The target is a PqqD family protein, or possibly one domain of it, from unclassified Candidatus Rokubacteria. The site combines helical surface with neighboring loops and is rich in glutamate. The binder is an antibody Fv of 235 residues.

Target sequence: MILSKSPATAWRVIEGEAVILSLDTKVFRGLNAVGSRVWELIDGRRSVDEIVTEIVGEFEVAPEVATRDVGTFVAELLEKRLVTAAPP

Starting design: VH: QVQLVQSGAEVKKPGSSVKVSCKASGYTFTRFAISWVRQAPGQGLEYLGIINPKNGDTNYNEKFKGRVTITADKSTSTAYMELSSLRSEDTAVYYCARNALGPNGKTGGPYVWGQGTMVTVSS VL: DVVMTQSPLSLPVTLGQPASISCRSSQSLLDSDGNNLLYWFQQRPGQSPRRLIYKASNRDSGVPDRFSGSGSGTDFTLKISRVEAEDVGVYYCMQNREDPVTFGQGTKLEIK

Structure prediction before any mutation:
């Protein structure tokens, strides 16, 4: 499954951190450094597993920790319809 | 995708200066530090220094203190390395690299590398 | 400065056989969080360095599982379980525990 940002979101990067807005619910959400990078990597070209792989290398974290934390975050984004998934 | 694209090869005379650029793309420029490493022909890797593009803070290898200046331009997502008072021993390929970021916000090691810039210093 | 000493400096290996590269530091690379701040890079002929291993034993993505890193403190090893033609190049260890960052001299791996 390949992830894309939903057309129903707006976002801006402020001092290296992303702030996203759901245009449907009007809820703002600020992201930390790792979350902001995950948001950047959601570009219609990557699966969750590929995003995890990038995060592991870029932040020098244990693969198990990244798999859990990125997976949880992406699941939340999908549930709130901030992100969409499509087959490759 | 993350890319670091460096400026082209340079031929310089002793006593002059060189400034190499490193254009970053595919990520938020201020999030990760940029380090500079050189390699003389047939030789190993030698660290020059590092910059935090968010605030401009630098740390230099003492061996090059006074001759190397590393800067970053946030508006163009470009890092620069300038080496002054060039000698023939400075003939090398100069690399920029984007460092990883450790768990506590400490800089990790070089991770994504530019293609290198050959600087030749000759009379 | 922390001195990084690699052994051997030249490593001819028969295709399909294992290879082992040693890296020794003049002082411990262990930080207060229990991490060994030791990295391995591969530089193929004509290419930029590529990170293989971070923090002594963690393999980067896209690095084949025949590469492994081990060691702690001052003694570290990079192993290739079965050398392939694409593994030709120079391998460097690097420490990031003390400023300035320093590299080993490099180990040139060749197929004989």
């Amino acid at each position: 499954m390949i992830l894309s940002k939903s057309p129903a979101t707006a976002w801006r990067v402020i001092e290296g951190e992303a702030v996203i807005l759901s245009l449907d619910t009007k809820v703002f959400r600020g992201l930390n450094a790792v979350g902001s990078r995950v948001w950047e990597l959601i570009d219609g070209r990557r699966s969750v597993d590929e995003i995890v792989t990038e995060i592991v290398g870029e932040f020098e974290v244990a693969p198990e920790v990244a798999t859990r934390d990125v997976g949880t975050f992406v699941a939340e984004l999908l549930e709130k319809r901030l992100v969409t998934a499509a087959p490759p | 995708q993350v890319q670091l694209v460096q400026s082209g090869a340079e031929v310089k005379k002793p006593g002059s200066s060189v400034k190499v650029s490193c254009k970053a793309s595919g990520y938020t420029f201020t999030r990760f530090a940029i380090s500079w490493v050189r390699q003389a022909p047939g030789q190993g890797l030698e660290y020059l220094g590092i910059i935090n593009p968010k605030n401009g803070d630098t740390n230099y290898n003492e061996k090059f203190k006074g001759r190397v200046t590393i800067t970053a331009d946030k508006s163009t997502s470009t890092a620069y390395m300038e080496l002054s008072s060039l000698r023939s021993e400075d003939t090398a390929v100069y690399y920029c690299a984007r460092n990883a970021l450790g768990p506590n916000g400490k800089t990790g090691g070089p991770y994504v590398w530019g293609q290198g810039t050959m600087v030749t210093v000759s009379s | 400065d922390v001195v990084m000493t690699q052994s051997p400096l030249s490593l001819p290996v028969t295709l399909g056989q294992p290879a082992s590269i040693s890296c020794r530091s003049s002082q411990s690379l262990l930080d207060s969080d229990g991490n060994n701040l030791l990295y391995w890079f591969q530089q193929r002929p004509g290419q930029s360095p590529r990170r293989l291993i971070y923090k002594a034993s963690n393999r980067d993505s896209g690095v084949p599982d025949r590469f492994s890193g081990s060691g702690s403190g001052t003694d570290f090893t990079l192993k290739i379980s079965r050398v392939e033609a694409e593994d030709v190049g120079v391998y460097y260890c690097m420490q990031n525990r003390e400023d300035p960052v320093t590299f080993g001299q490099g180990t040139k791996l060749e197929i004989k």

The prefixes H: and L: mark the binder's heavy and light chains, numbered sequentially rather than by an antibody scheme, and residues without a prefix belong to the target. The site takes in A33, V34, R37, E40 and V56 to E58 in helices, and G16 and F59 to A62 in loops. Each mutant is made from, and compared with, the best design so far, called the template. All structures and binding outcomes here are computer predictions, not measurements.

Q: H:P103->A replaces a CDR-H3 proline that only grazes target F59. True or false: the mutant is predicted to bind less tightly than the template.

A: True, it is predicted to bind less tightly, and the proline stays. The mutant cannot be placed reliably on the target. Since the original contact is so light, the proline may matter more for restricting the loop's shape.

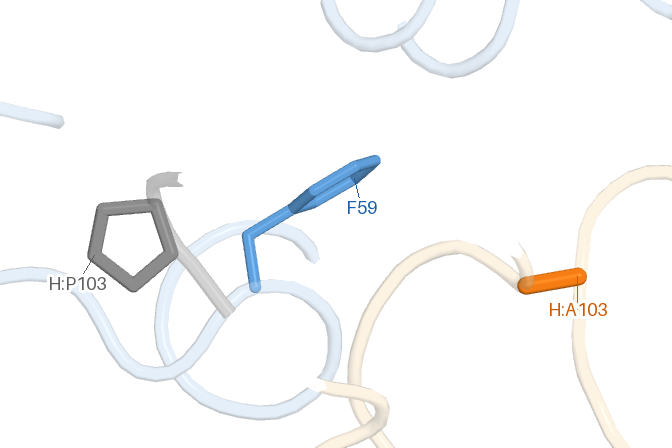
H:P103->A laid onto the template's pose beside F59, with the old side chain gray, the new one orange and the target blue. Here and below, any dashes link polar atoms that lie close in one sampled model; the discussion ignores those that don't recur across predictions.

Q: H:F32, in CDR-H1, rests against target E58 and F59. Would you expect H:F32->V to destabilize the complex?

A: Yes, the modeled complex is likely destabilized, and the template stands. No dependable binding arrangement emerges. Valine is probably too short to cover the surface that the aromatic ring reaches.

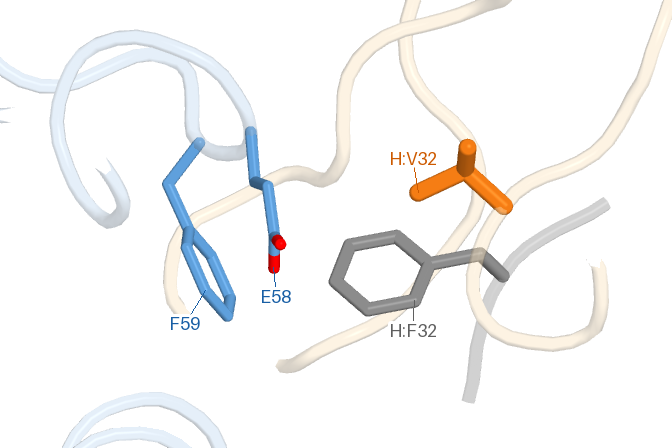
H:F32->V with target E58 and F59.

Q: L:V101, in CDR-L3, has no lasting contact with the target. Should L:V101->P be considered a gain-of-binding substitution?

A: Yes, it is predicted to gain binding, and this mutant becomes the template. The proline makes no consistent contact either, so contacts do not explain the gain. It might steady the loop by limiting backbone motion.

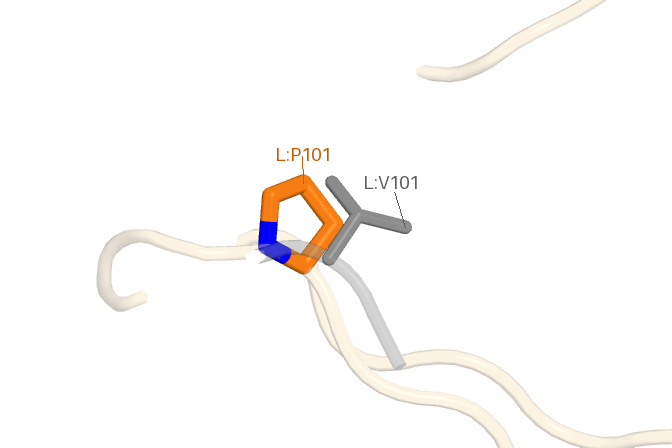
L:V101->P, with no target residue near enough to draw.

Q: H:A100->V and H:G108->L are made together in CDR-H3, where the alanine lies against target E58 and E60 and the glycine just brushes E60. Does this mutant bind less or more avidly than the template?

A: Far less avidly, by the prediction, and neither substitution is kept. The model finds no convincing fit. Both side chains grow close to E60, so crowding is plausible, but the loss cannot be assigned to either one.

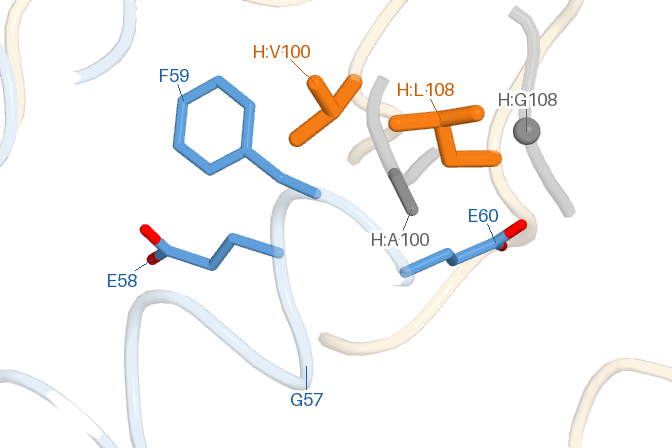
H:A100->V and H:G108->L laid onto the template's pose, with target G57, E58, F59 and E60.

Q: H:G108->Y changes only the glycine that brushes target E60. What is it likely to do to binding?

A: Diminish it greatly, the model predicts, so the glycine stays. Again the binder has no reliable placement. Glycine allows backbone turns that other residues resist, and such a turn may help the adjacent H:G109 hydrogen-bond to E60.

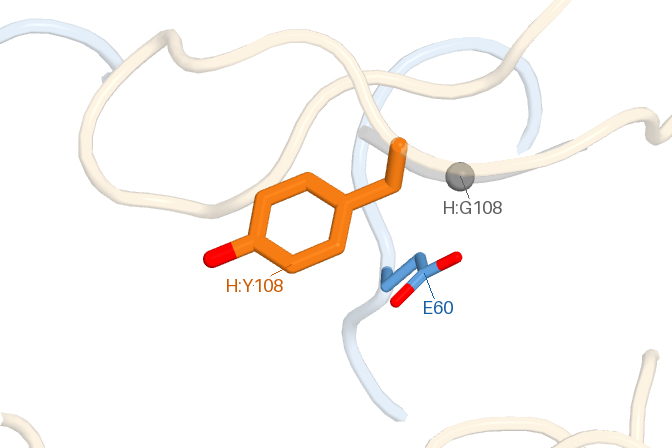
H:G108->Y with target E60.

Q: H:L101, in CDR-H3, leans on target F59 and shares a backbone-to-backbone hydrogen bond with E58. Does H:L101->K make this a weaker binder?

A: No, predicted binding is about unchanged, and the template keeps its leucine. Lysine preserves both contacts and adds a backbone bond with E60. The binder shifts: H:R98 bonds to the G57 backbone, L:R51 settles against E60 and L:Y54 against V61, while H:T28 loses its hydrogen bonds to E40 and H:R31 its bond to G16. These gains and losses may cancel. The position probably tolerates lysine because its hydrogen bonds use the main chain, and lysine's hydrocarbon stem can stand in for leucine.

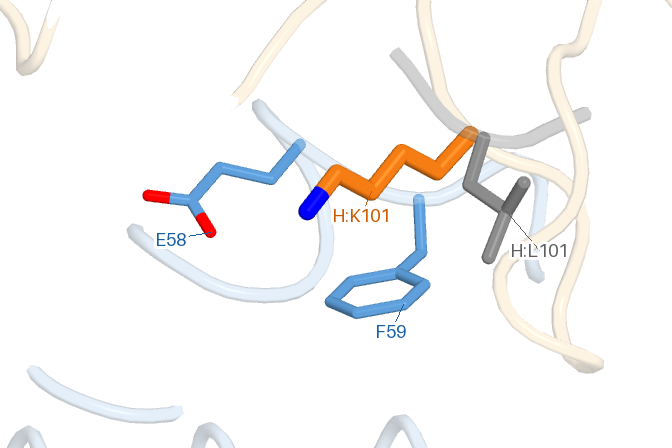
H:L101->K with target E58 and F59.

Q: H:Y111->K replaces a CDR-H3 tyrosine that lies across target G57 and E58. True or false: the mutant is predicted to bind less tightly than the template.

A: False; it is predicted to bind more tightly and becomes the template. The lysine hydrogen-bonds to the G57 backbone, and the binder moves. H:L101 gains a backbone bond with E60 and L:R51 now presses against E60, while the hydrogen bonds from H:T28 to E40 and from H:R31 to G16 disappear. A flexible, positive side chain plausibly suits this acidic helix end, where backbone carbonyls tend to be exposed, and the closer hold on E60 may also help.

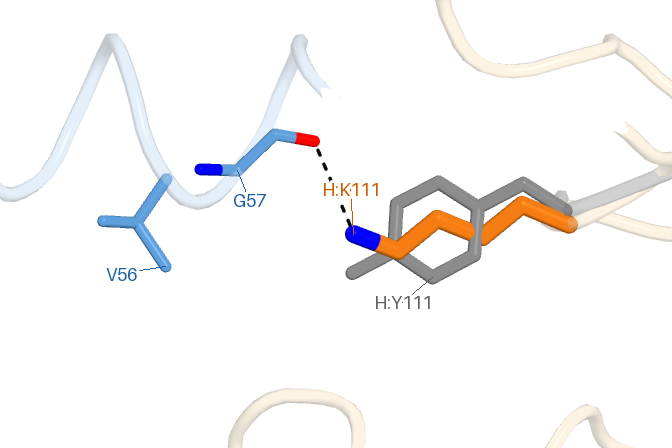
H:Y111->K with target V56 and G57, the old binder laid onto the new pose.

Q: H:N104->M alters a CDR-H3 residue that skims target A33, and L:Y39->W alters a CDR-L1 tyrosine that both hydrogen-bonds to E60 and rests against it. Would you expect the pair to destabilize the complex?

A: Yes, the complex is predicted to be severely destabilized, and both are dropped. No trustworthy bound structure results. Tryptophan is bulkier and lacks tyrosine's hydroxyl, which could upset the fit around E60, although the methionine may contribute too.

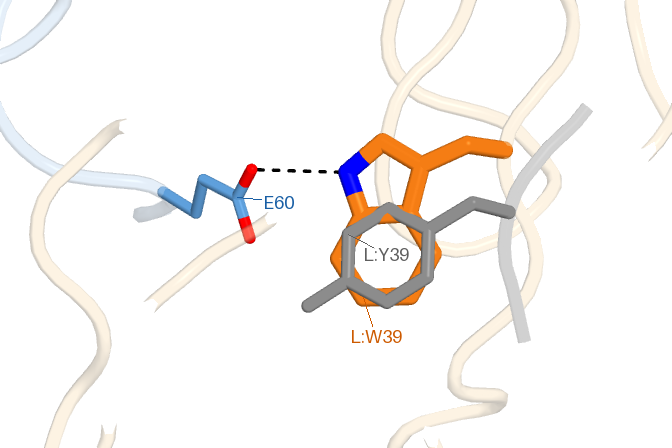
L:Y39->W with target E60.

Q: H:N104->K changes just the asparagine that skims target A33. Should this be considered a gain-of-binding mutant?

A: No, it loses binding in the prediction, and the asparagine stays. The lysine finds no stable partner, and H:L101 loses its backbone bonds with E58 and E60 along with its contact with F59. This suggests that a peripheral residue can affect how the rest of CDR-H3 sits, and that positive charge does not help everywhere near an acidic site.

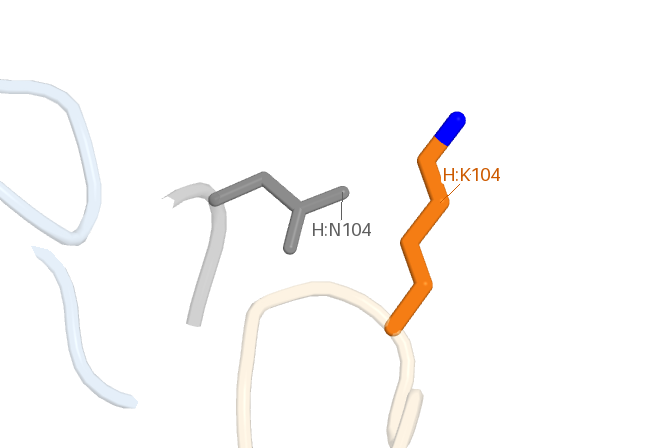
H:N104->K, the old binder laid onto the new pose, with no target residue near enough to draw.

Q: H:G108->Y is now made in the template carrying H:K111, where the glycine still only brushes target E60. Is this mutant a less or a more avid binder?

A: It is predicted to be much less avid and is discarded. This time the tyrosine can be placed, lying against E60. H:K111 gains a hydrogen bond to the V56 backbone, while L:K55 loses one to the E60 backbone. That exchange hardly explains so large a loss, which may instead reflect a need for glycine's small size or flexibility.

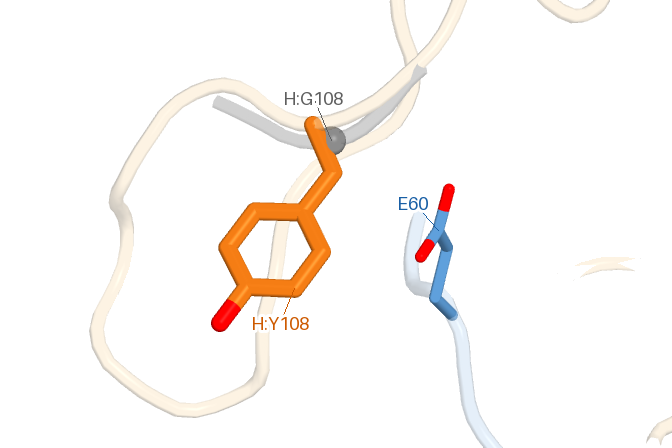
H:G108->Y beside target E60.

Q: In the current template, H:F32 rests against target E58. What is H:F32->E likely to do to binding?

A: It is expected to diminish binding sharply, so the phenylalanine remains. The new carboxylate sits near that of E58, probably replacing favorable packing with repulsion. Since valine also fares poorly, the position seems to prefer a large, uncharged side chain.

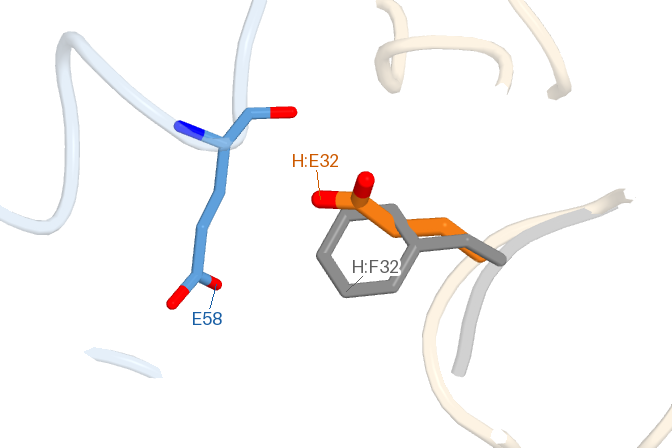
H:F32->E with target E58.

Q: The framework residue L:Y54 lies against target E60 and hydrogen-bonds to the V61 backbone. Does L:Y54->R make this a weaker binder?

A: Yes, a far weaker one in the model, and the template is unchanged. The mutant has no well-defined position on the target. Although arginine complements the site's charge, it probably cannot reproduce the way tyrosine presents a flat ring and a hydrogen-bonding group together.

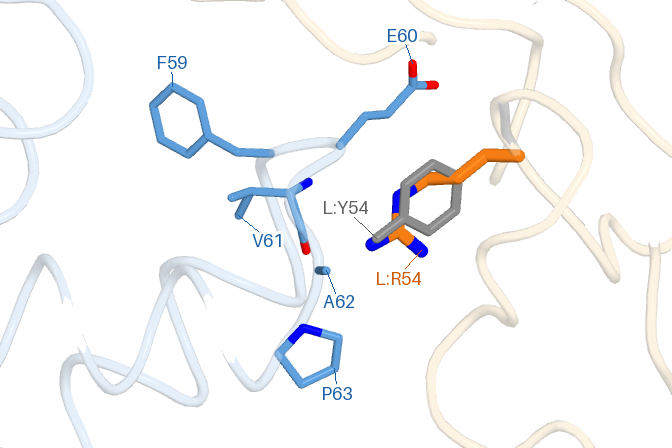
L:Y54->R laid onto the template's pose, with target F59, E60, V61, A62 and P63.

Q: H:R98->L replaces a CDR-H3 arginine that now makes only glancing contact with target G57. True or false: the mutant is predicted to bind less tightly than the template.

A: True, computed binding is weaker, and the arginine is retained. Leucine makes no persistent contact, and H:L101 loses its hold on E58, F59 and E60. The arginine may support the loop from its base or provide general attraction to the acidic surface.

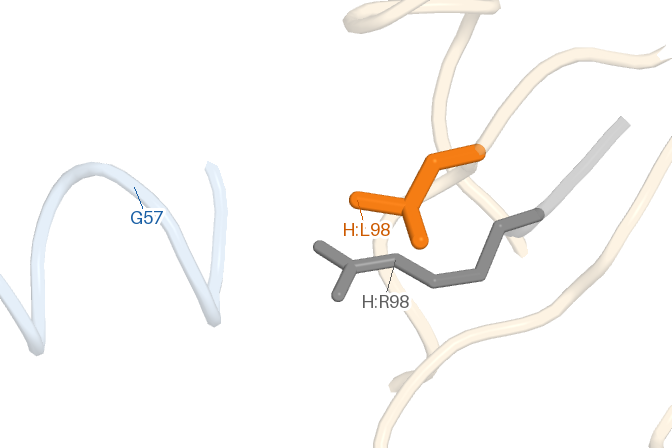
H:R98->L with target G57.

Q: H:G105, in CDR-H3, lightly touches target A33. Would you expect H:G105->A to destabilize the complex?

A: No, predicted stability stays about the same, and the substitution is not carried forward. Alanine touches A33 just as lightly. There seems to be room for a methyl group here, but little for it to do.

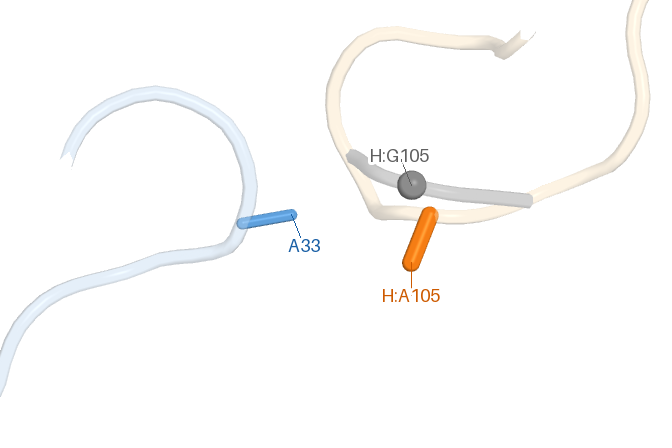
H:G105->A with target A33.

Q: H:G102->S changes a CDR-H3 glycine that grazes target F59, and L:E98->Q changes a CDR-L3 glutamate with no regular target contact. Should the double mutant be considered a gain-of-binding design?

A: Yes, it gains predicted binding and becomes the template. The serine grazes F59 and E60, and the glutamine has no regular contact. H:P103 now rests against E60, while L:K55 loses its bond to the E60 backbone. Serine may adjust the loop, and removing a negative charge may ease repulsion from the acidic site, but neither substitution is tested alone.

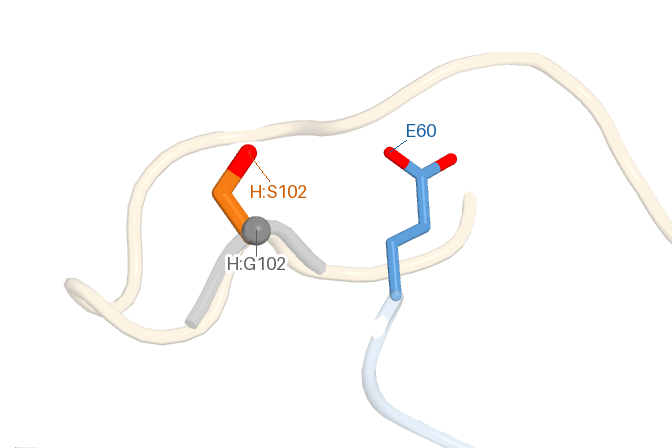
H:G102->S with target E60.

Q: H:R31, in CDR-H1, forms a salt bridge with target E58 and lies against R37 despite their like charges. Would the H:R31->P mutant bind less or more avidly than the template?

A: Much less avidly, according to the model, so the arginine stays. Proline has no sustained target contact, although L:K55 comes to rest against E60. Losing the salt bridge and packing probably outweighs any relief from repulsion by R37, and proline may also distort the loop.

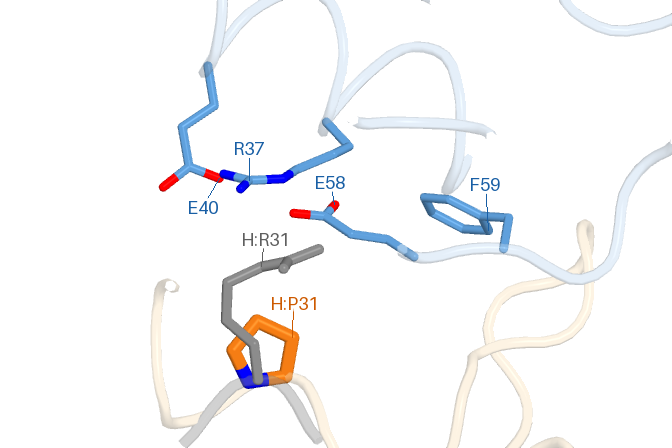
H:R31->P with target R37, E40, E58 and F59.

The best design overall carries H:G102->S, H:Y111->K, L:E98->Q and L:V101->P. It is predicted to bind far better than the starting design, with moderate confidence in the modeled interface.

Final design: VH: QVQLVQSGAEVKKPGSSVKVSCKASGYTFTRFAISWVRQAPGQGLEYLGIINPKNGDTNYNEKFKGRVTITADKSTSTAYMELSSLRSEDTAVYYCARNALSPNGKTGGPKVWGQGTMVTVSS VL: DVVMTQSPLSLPVTLGQPASISCRSSQSLLDSDGNNLLYWFQQRPGQSPRRLIYKASNRDSGVPDRFSGSGSGTDFTLKISRVEAEDVGVYYCMQNRQDPPTFGQGTKLEIK

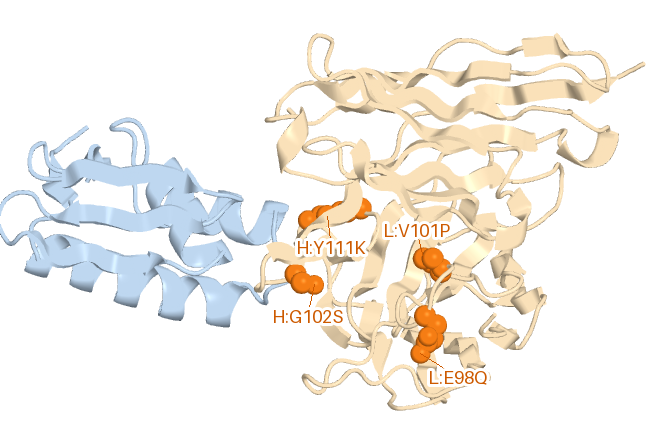
The whole final complex, with the target pale blue, the binder pale orange and the side chains that differ from the start as orange spheres.

The predictions favor a binder that grips the target from G57 to A62, centered on E60. That glutamate takes a salt bridge from L:R51, hydrogen bonds from L:Y39 and the H:G109 backbone, and further packing from H:A100, H:P103 and L:Y54. Target E58 is best served by a positive residue at H:31 and an aromatic ring at H:32. The target's backbone supplies further anchors: G57 for lysine at H:111, V61 and A62 for tyrosine at L:54, and E58 and E60 for the main chain at H:101, where either leucine or lysine can lie against F59.

Around these contacts, the predictions favor keeping H:R98, H:P103, H:N104 and H:G108, and placing proline at L:101. Serine at H:102 and glutamine at L:98 are supported only as a pair. They disfavor added bulk beside E60, a negative charge beside E58, and substitutions that pull H:L101 off the target's backbone. Added positive charge is favored only in the right place: predicted binding improves with it at H:111, is about unchanged at H:101, and falls at H:104 and, steeply, at L:54.